# Designing a Minibinder Against a Lysine-Rich Patch and Its Greasy Neighbor

The target is a DUF2087 domain-containing protein from Proteinivorax; the chain shown may be one domain of it. The binder is a 63-residue minibinder. All binding effects here are judged in silico from modelled interfaces, and the structures are computed too; nothing is measured.

Target sequence: MNEIFETTQAQQEKIIKNYFEENEKLKLKQMPAKQKRKAVILKRIAEEFNPDSKYTEKEVNDLIENIYPDYVTIRRYLIEFGFMERTKDGSKYWIKR

Starting binder sequence: MEVEIDEDDGRLYIFVAVRARDPNTRDIVMGFAEIEAPDGEITADTYDEAVRIALERLRERLQ

This is the structural model for those sequences.
Amino acid sequence: MNEIFETTQAQQEKIIKNYFEENEKLKLKQMPAKQKRKAVILKRIAEEFNPDSKYTEKEVNDLIENIYPDYVTIRRYLIEFGFMERTKDGSKYWIKR
Amino acid sequence: MEVEIDEDDGRLYIFVAVRARDPNTRDIVMGFAEIEAPDGEITADTYDEAVRIALERLRERLQ
Repeated sequence: MNEIFETTQAQQEKIIKNYFEENEKLKLKQMPAKQKRKAVILKRIAEEFNPDSKYTEKEVNDLIENIYPDYVTIRRYLIEFGFMERTKDGSKYWIKR
Repeated sequence: MEVEIDEDDGRLYIFVAVRARDPNTRDIVMGFAEIEAPDGEITADTYDEAVRIALERLRERLQ
């Protein structure tokens, strides 16, 4: 059975280096156009959340805003790509195991 | 359905994504797969495998 990404760890690290700024804080420079690259950068952003925690929408927004100004788009993608889940009413978000 | 072909370091990959609206949450959800082309060539079999995996993953999300 193939992994979700057959792209090697080295290839993923190259994408991350290209799209994130090199400093102490994680900052996304721009949103990639290709879905594969989106999946890689979103996986990296998801790692900034505690998998044992549940977050309010505002908490998710605030965390993402530190990384990229269009936090609504990133939040929607995290759900769309399956890295996060949320309640029907949007009251709680969490990392999908 | 989106299909993307990518080349990296002389190796070819096919990425397939399929989307649907979850009727319970109303969120758009995606099933996706990426596989490396065996022998450096995208064939119907490579395409079919990627599509099958992506659809299986989408189905799992649409409980």

The site poses a mixed chemical problem. One side is strongly basic, with target residues Lys34, Lys36 and Arg37 around the polar Gln35. Next to it lies a greasy patch formed by Phe5, Ala39 and Phe81. Beyond that, target Glu80 and Arg86 place opposite charges close together. A binder has to answer all three surfaces at once. The starting design lays strands across them, with acids near the basic side, Phe32 on the greasy patch, and Arg19 and Asp27 facing Glu80 and Arg86.

## 1. F15I

The replacement in this design swaps an aromatic ring on binder strand 2 for a smaller, branched aliphatic chain. Predicted binding is reduced, and the starting design remains the current lead. Phe15 lies against target Gln35 and Lys36, whereas Ile15 reaches only Lys36. Binder Phe32 shifts too, gaining Gln35 but losing Phe81, and binder Glu4 drops its hydrogen bond to the backbone of Lys36. The smaller side chain probably covers too little of this surface.

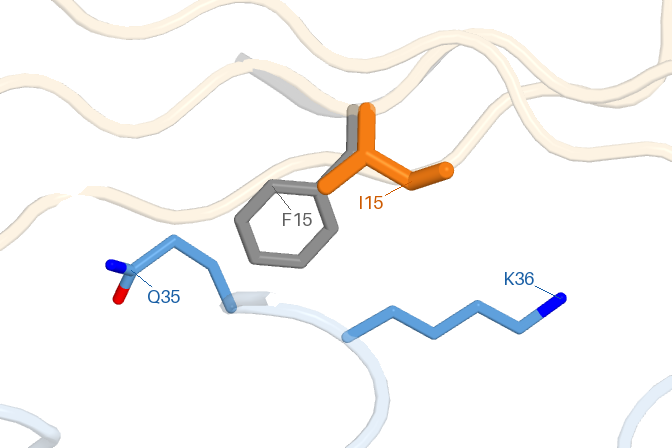
Close-up of F15I with target residues Gln35 and Lys36; the old side chain is gray, the new one orange and the target's residues blue. Throughout, dashed lines are the polar contacts of just the one model drawn; some don't hold up in repeat predictions, and the text doesn't count them.

## 2. I5D/R19D

Two strand residues become aspartate together: Ile5 on strand 1 and Arg19 on strand 2. The pair is strongly disfavored by the calculation, so the lead does not change. Ile5 makes only marginal contact with target Lys34, but Arg19 hydrogen-bonds to Gln35 and forms a salt bridge with Glu80. Neither new residue is placed reliably by the model. An acid at position 19 would face Glu80 with like charge, a likely part of the problem, though the two replacements are not separated.

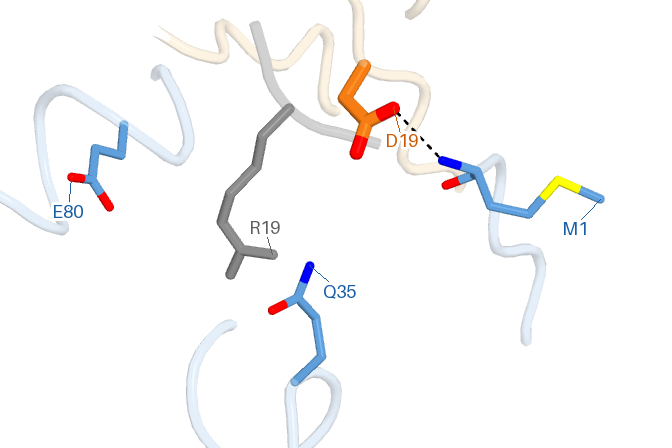
Close-up of R19D with target residues Met1, Gln35 and Glu80.

## 3. E4Y

Here a strand 1 acid gives way to a bulky aromatic. The modelled interaction gets much weaker, and the lead stays as it was. Glu4 packs against target Lys34 and Gln35, and its side chain hydrogen-bonds to the backbone of Gln35 and Lys36. Tyr4 merely grazes Lys34 and Lys36. Nearby, Glu2 loses its contacts with Gln35 and Asp6 its salt bridge with Arg37, while binder Arg26 gains packing on Lys88. The loss of a negative charge beside a basic surface plausibly contributes.

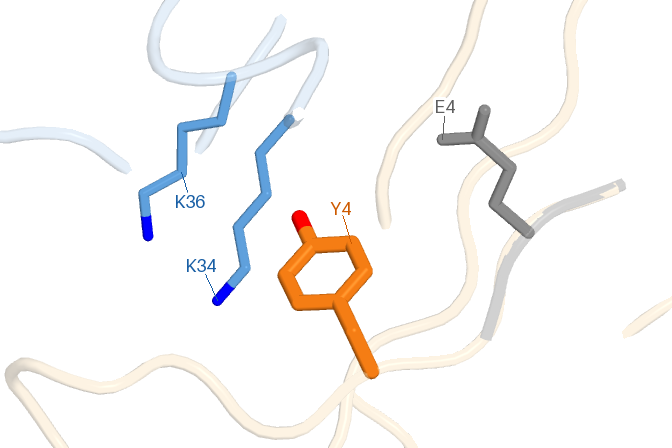
Close-up of E4Y, with the old binder laid onto the new pose, and target residues Lys34 and Lys36.

## 4. R19I/D27W

This design replaces two charged residues with hydrophobic ones, Arg19 on strand 2 and Asp27 at the start of strand 3. Predicted binding falls sharply, leaving the lead in place. Arg19 pairs with target Glu80 and hydrogen-bonds to Gln35; Asp27 pairs with Arg86 and packs on Ile79. The model gives no dependable placement for Ile19 or Trp27. Neither can form a salt bridge, which probably matters here, but the result cannot be assigned to one position.

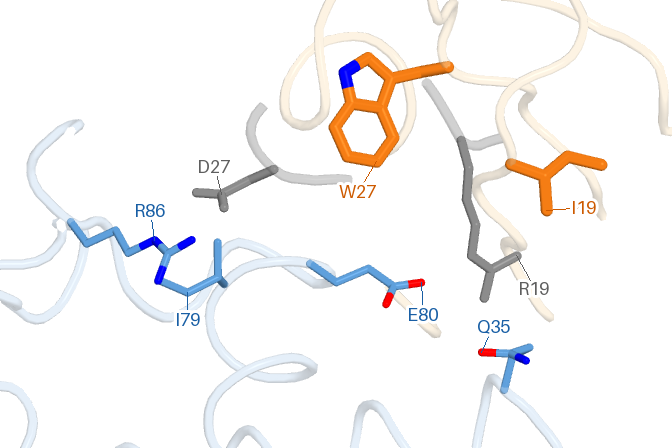
Close-up of R19I and D27W, with the variant laid onto the earlier design's pose, and target residues Gln35, Ile79, Glu80 and Arg86.

## 5. F15Y

Position 15 is revisited, this time keeping the ring and adding a hydroxyl. The calculation disfavors the change, and Phe15 is retained. Tyr15 gains a hydrogen bond to target Lys36 and still packs on it, but contact with Gln35 disappears, as it does with isoleucine. Binder Phe32 also loses Ala39 and Phe81, and Asp6 loses its salt bridge with Arg37; Arg19 gains packing on Glu80. One added polar contact seemingly does not offset the packing lost.

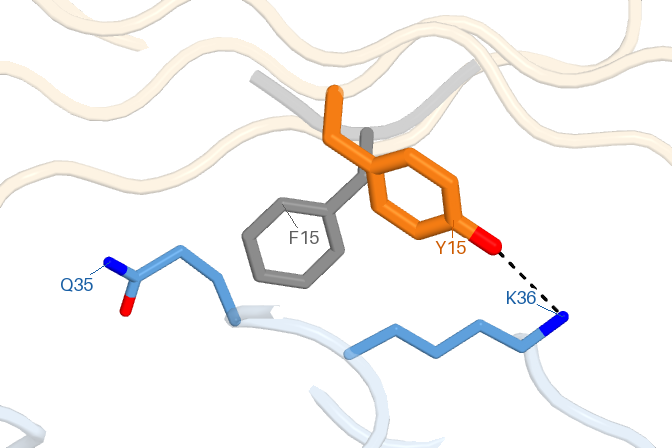
Close-up of F15Y with target residues Gln35 and Lys36.

## 6. I28R

On strand 3, a hydrophobic residue becomes a long, positively charged one. Predicted binding is improved, and I28R is carried forward in the new current lead. Ile28 rests against target Glu80. Arg28 keeps that packing and adds a salt bridge with the same residue, a sensible match of opposite charges. Elsewhere, binder Asp6 packs on Lys36, Asn24 packs on Lys88, and the Arg57 side chain hydrogen-bonds to the backbone of Ile4.

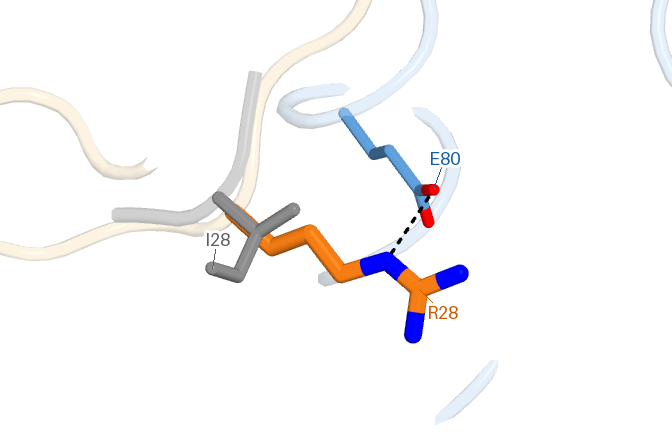
Close-up of I28R with target residue Glu80.

## 7. R61Y

The next replacement falls on the binder's helix, where a flexible cation becomes an aromatic. The modelled interaction gets far weaker, and the lead keeps Arg61. That arginine hydrogen-bonds to the backbone of target Ile79 and Glu80, despite sitting near the like-charged Lys96. Tyr61 keeps only the Ile79 bond and packs on Gly82. Binder Arg19 loses its hydrogen bond to Gln35, Ile35 loses Glu6, and Asp6 trades packing on Lys36 for a salt bridge with Lys34. Tyrosine's shorter polar reach may explain the missing Glu80 bond.

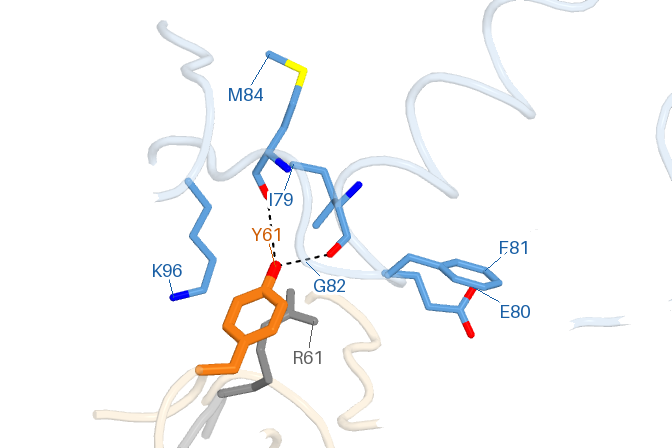
Close-up of R61Y with target residues Ile79, Glu80, Phe81, Gly82, Met84 and Lys96.

## 8. D27K

At position 27 on strand 3, this design reverses the charge from negative to positive. Predicted binding is greatly reduced, so Asp27 stays in the lead. The aspartate forms a salt bridge with target Arg86 and also packs on Arg86 and Ile79. Lys27 has no reliable modelled placement. Here the replacement stands alone, and repulsion between lysine and Arg86 is a reasonable inference.

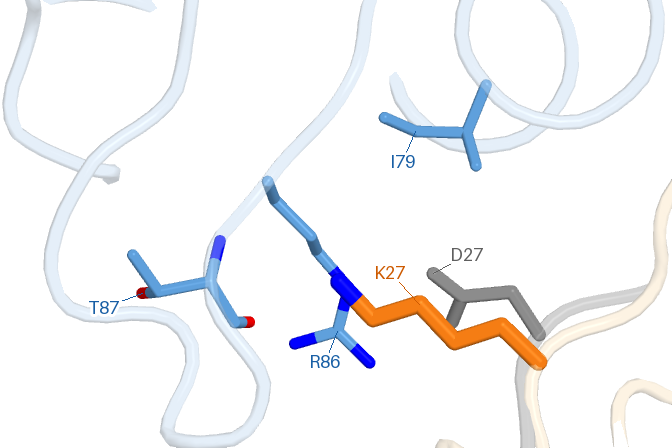
Close-up of D27K, with the variant laid onto the earlier design's pose, and target residues Ile79, Arg86 and Thr87.

## 9. Y13S/E34M

Two changes arrive together: a large aromatic on strand 2 becomes a small polar residue, and an acid on strand 3 becomes a flexible hydrophobic one. The combination is favored by the calculation, and both replacements enter the new lead. Tyr13 has only slight contact with target Glu6 and Gln11, while Ser13 hydrogen-bonds to Lys36. Glu34 gives up its salt bridge with Lys36 and its bonds to Thr7; Met34 instead packs on Phe5, Lys36 and Ala39, with a backbone-to-backbone hydrogen bond to Glu6.

Other contacts are redistributed. Binder Asp9 pairs with Lys14, Arg57 pairs with Glu6, and Thr25 packs on Arg86, while Glu4, Arg19 and Glu36 each lose a hydrogen bond. Methionine suits the greasy patch, but the gain cannot be divided between the two replacements.

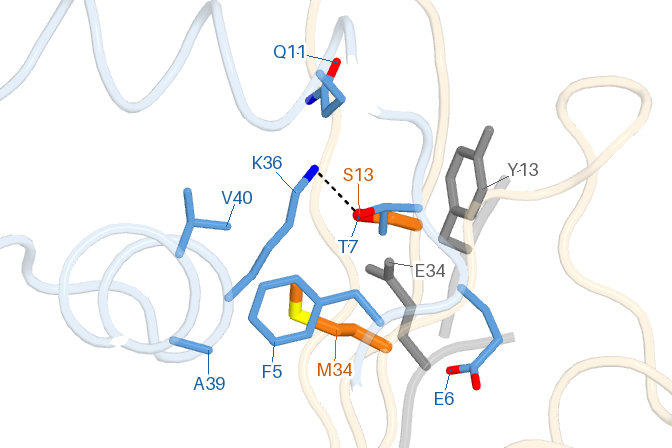
Close-up of E34M and Y13S with target residues Phe5, Glu6, Thr7, Gln11, Lys36, Ala39 and Val40.

## 10. T25S

A loop threonine loses one methyl group in this small replacement. Predicted binding is reduced, and the lead keeps Thr25. The threonine packs on target Arg86; Ser25 has just a faint contact with Lys88. Neighboring Asn24 also loses its packing on Lys88. The missing methyl probably accounts for some of the lost contact.

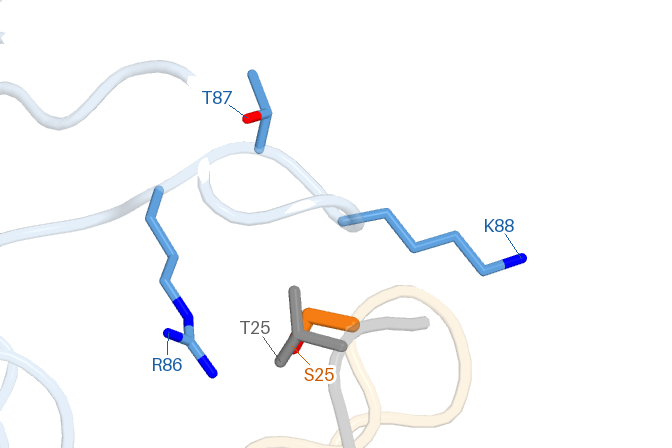
Close-up of T25S with target residues Arg86, Thr87 and Lys88.

## 11. E7Y/M30H

This design pairs a strand 1 change, acid to aromatic, with a strand 3 change from methionine to histidine. The modelled interaction gets weaker, and neither replacement is kept. Position 7 has no steady target contact before or after. His30 preserves both the packing on target Glu80 and Phe81 and the backbone-to-backbone hydrogen bond with Glu80, while binder Phe15 even gains contact with Phe81. The listed contacts therefore do not explain the drop.

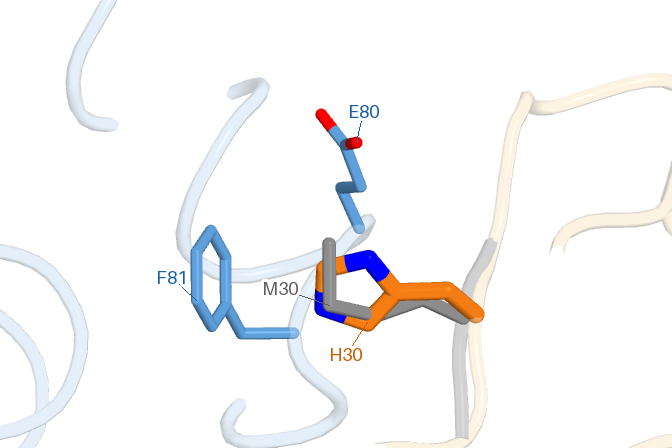
Close-up of M30H with target residues Glu80 and Phe81.

## 12. E2Q/D27Q

Two acids, one on strand 1 and one on strand 3, become their neutral amide relatives. The calculation disfavors the pair, and the lead stands. Gln2 still packs on target Gln35 but loses the hydrogen bond. Gln27 packs on Ile79 and Arg86 and hydrogen-bonds to Arg86, replacing a salt bridge. Contacts from Asn24 to Lys88 and from Thr25 to Arg86 vanish, while Ile35 gains Ile4. Losing negative charge beside Arg86 may hurt, though the share due to each replacement is unknown.

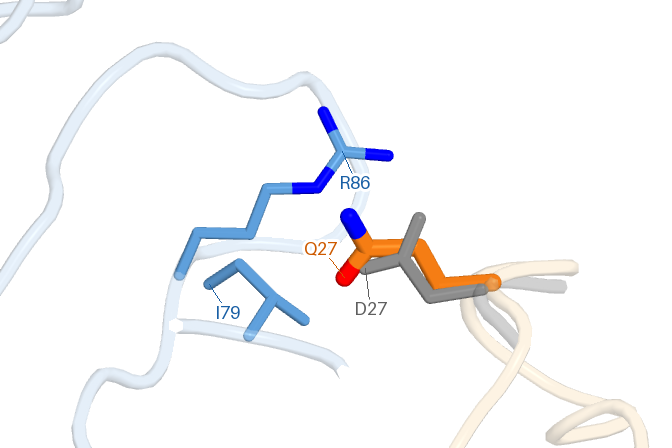
Close-up of D27Q with target residues Ile79 and Arg86.

## 13. M30R/E36S

Both replacements sit on strand 3: one introduces a positive charge, the other removes an acid. Predicted binding is reduced, leaving the lead unaltered. Arg30 keeps Met30's contacts and adds a salt bridge with target Glu80 and a hydrogen bond to Gln35. Yet Arg19 loses its salt bridge with Glu80, and Glu2 its bond to Gln35. The new arginine seems to compete for partners already in use. Meanwhile, Glu36's bonds to Thr8 give way to a backbone-to-backbone bond between Ser36 and Phe5, so the cause remains shared.

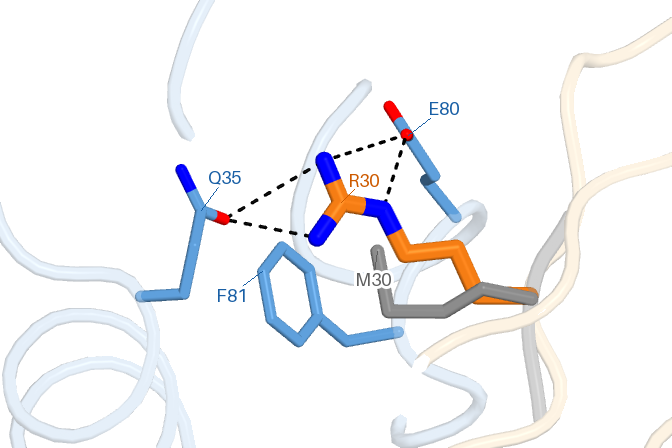
Close-up of M30R with target residues Gln35, Glu80 and Phe81.

## 14. D27F/M30H

Another strand 3 pair places an aromatic at position 27 and histidine at position 30. Predicted binding drops steeply, and the lead is unchanged. Asp27 supplies the salt bridge with target Arg86, and Met30 packs on Glu80 and Phe81; neither replacement has a trustworthy modelled position. Phenylalanine cannot pair with Arg86 through charge, a probable contributor, but the two effects remain entangled.

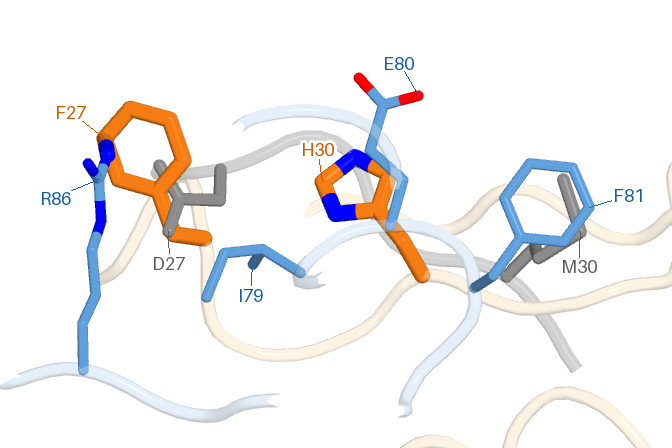
Close-up of M30H and D27F with target residues Ile79, Glu80, Phe81 and Arg86.

## 15. R57I

On the helix, a charged residue becomes an aliphatic one. Predicted binding is essentially unchanged, and the lead retains Arg57. The arginine forms a salt bridge with target Glu6 and hydrogen-bonds to the backbone of Ile4. Ile57 gives up both and packs on Asn2, while binder Glu36 gains a hydrogen bond to Gln11. These new contacts may compensate for the old ones.

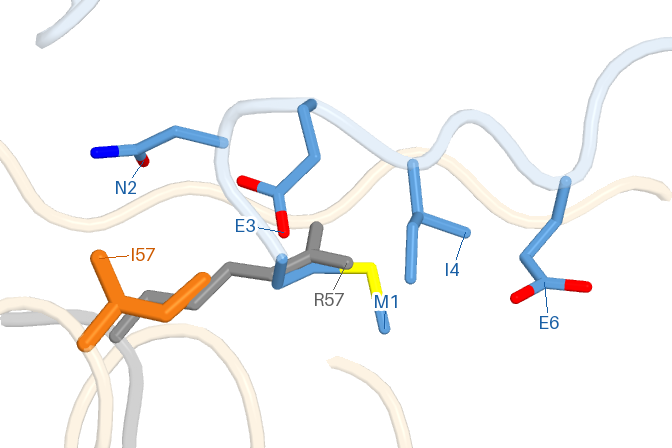
Close-up of R57I with target residues Met1, Asn2, Glu3, Ile4 and Glu6.

## 16. D8E

This strand 1 replacement keeps the negative charge and lengthens the side chain. The calculation sees practically no difference, so Asp8 remains in the lead. Asp8 hydrogen-bonds to target Gln11 and pairs with Lys36 and Arg37. Glu8 keeps Arg37 but exchanges the other two for Lys14. Binder Glu4 regains a bond to the backbone of Lys36 and Phe15 reaches Phe81, while Arg57 loses Glu6. Retaining the acid's charge likely helps preserve the interaction.

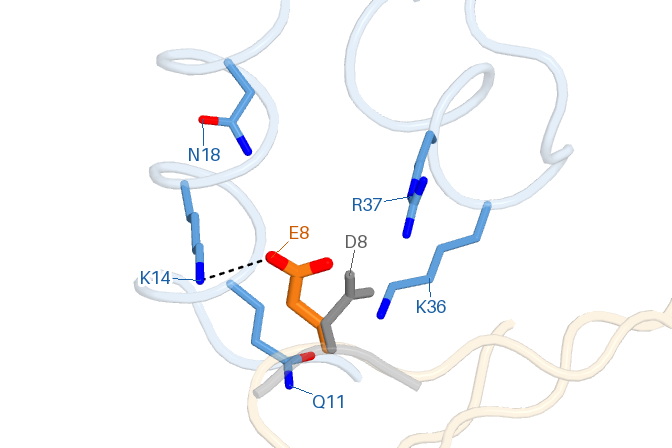
Close-up of D8E with target residues Gln11, Lys14, Asn18, Lys36 and Arg37.

## The overall best design

The best design carries I28R, Y13S and E34M. Its predicted binding is far better than that of the starting design, and its interface is modelled with confidence.

Final binder sequence: MEVEIDEDDGRLSIFVAVRARDPNTRDRVMGFAMIEAPDGEITADTYDEAVRIALERLRERLQ

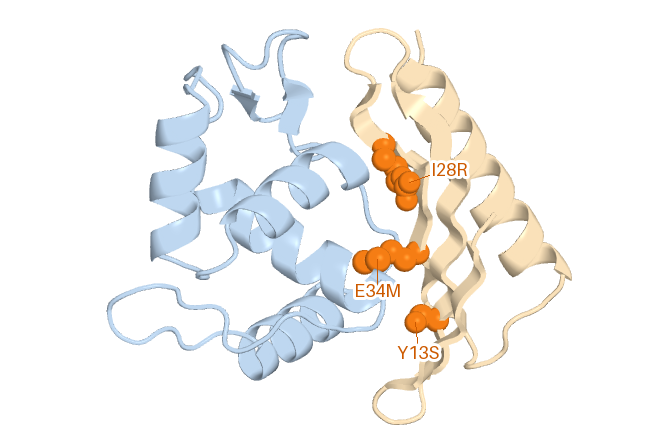
The whole final complex, with the target pale blue, the binder pale orange and the side chains that differ from the start shown as orange spheres.

## What this target wants from a binder

The predictions favor acids facing the target's basic side. Glu4 is the clearest case, since tyrosine there is strongly disfavored; at position 8, aspartate and glutamate serve about equally. Phe15 is preferred over both isoleucine and tyrosine, which each lose contact with Gln35.

Around Glu80 and Arg86, charge should be complementary. Asp27 suits Arg86: lysine alone is strongly disfavored, and tryptophan, phenylalanine and glutamine all accompany weaker predictions, though only in pairs. Arg19 likewise appears valuable opposite Glu80, but it is never tested alone. Arg28 is favored over isoleucine, although in the final model it packs on Glu80 without a clear salt bridge.

The greasy patch takes Phe32 and Met34, with methionine's benefit inseparable from that of Ser13. Met30 looks worth keeping, but its replacements also come only in pairs. At the edges, Arg61 is preferred to tyrosine and Thr25 to serine, while position 57 tolerates arginine or isoleucine. Above all, the predictions advise against placing like charge beside Arg86, or giving up well-matched contacts for bulk alone.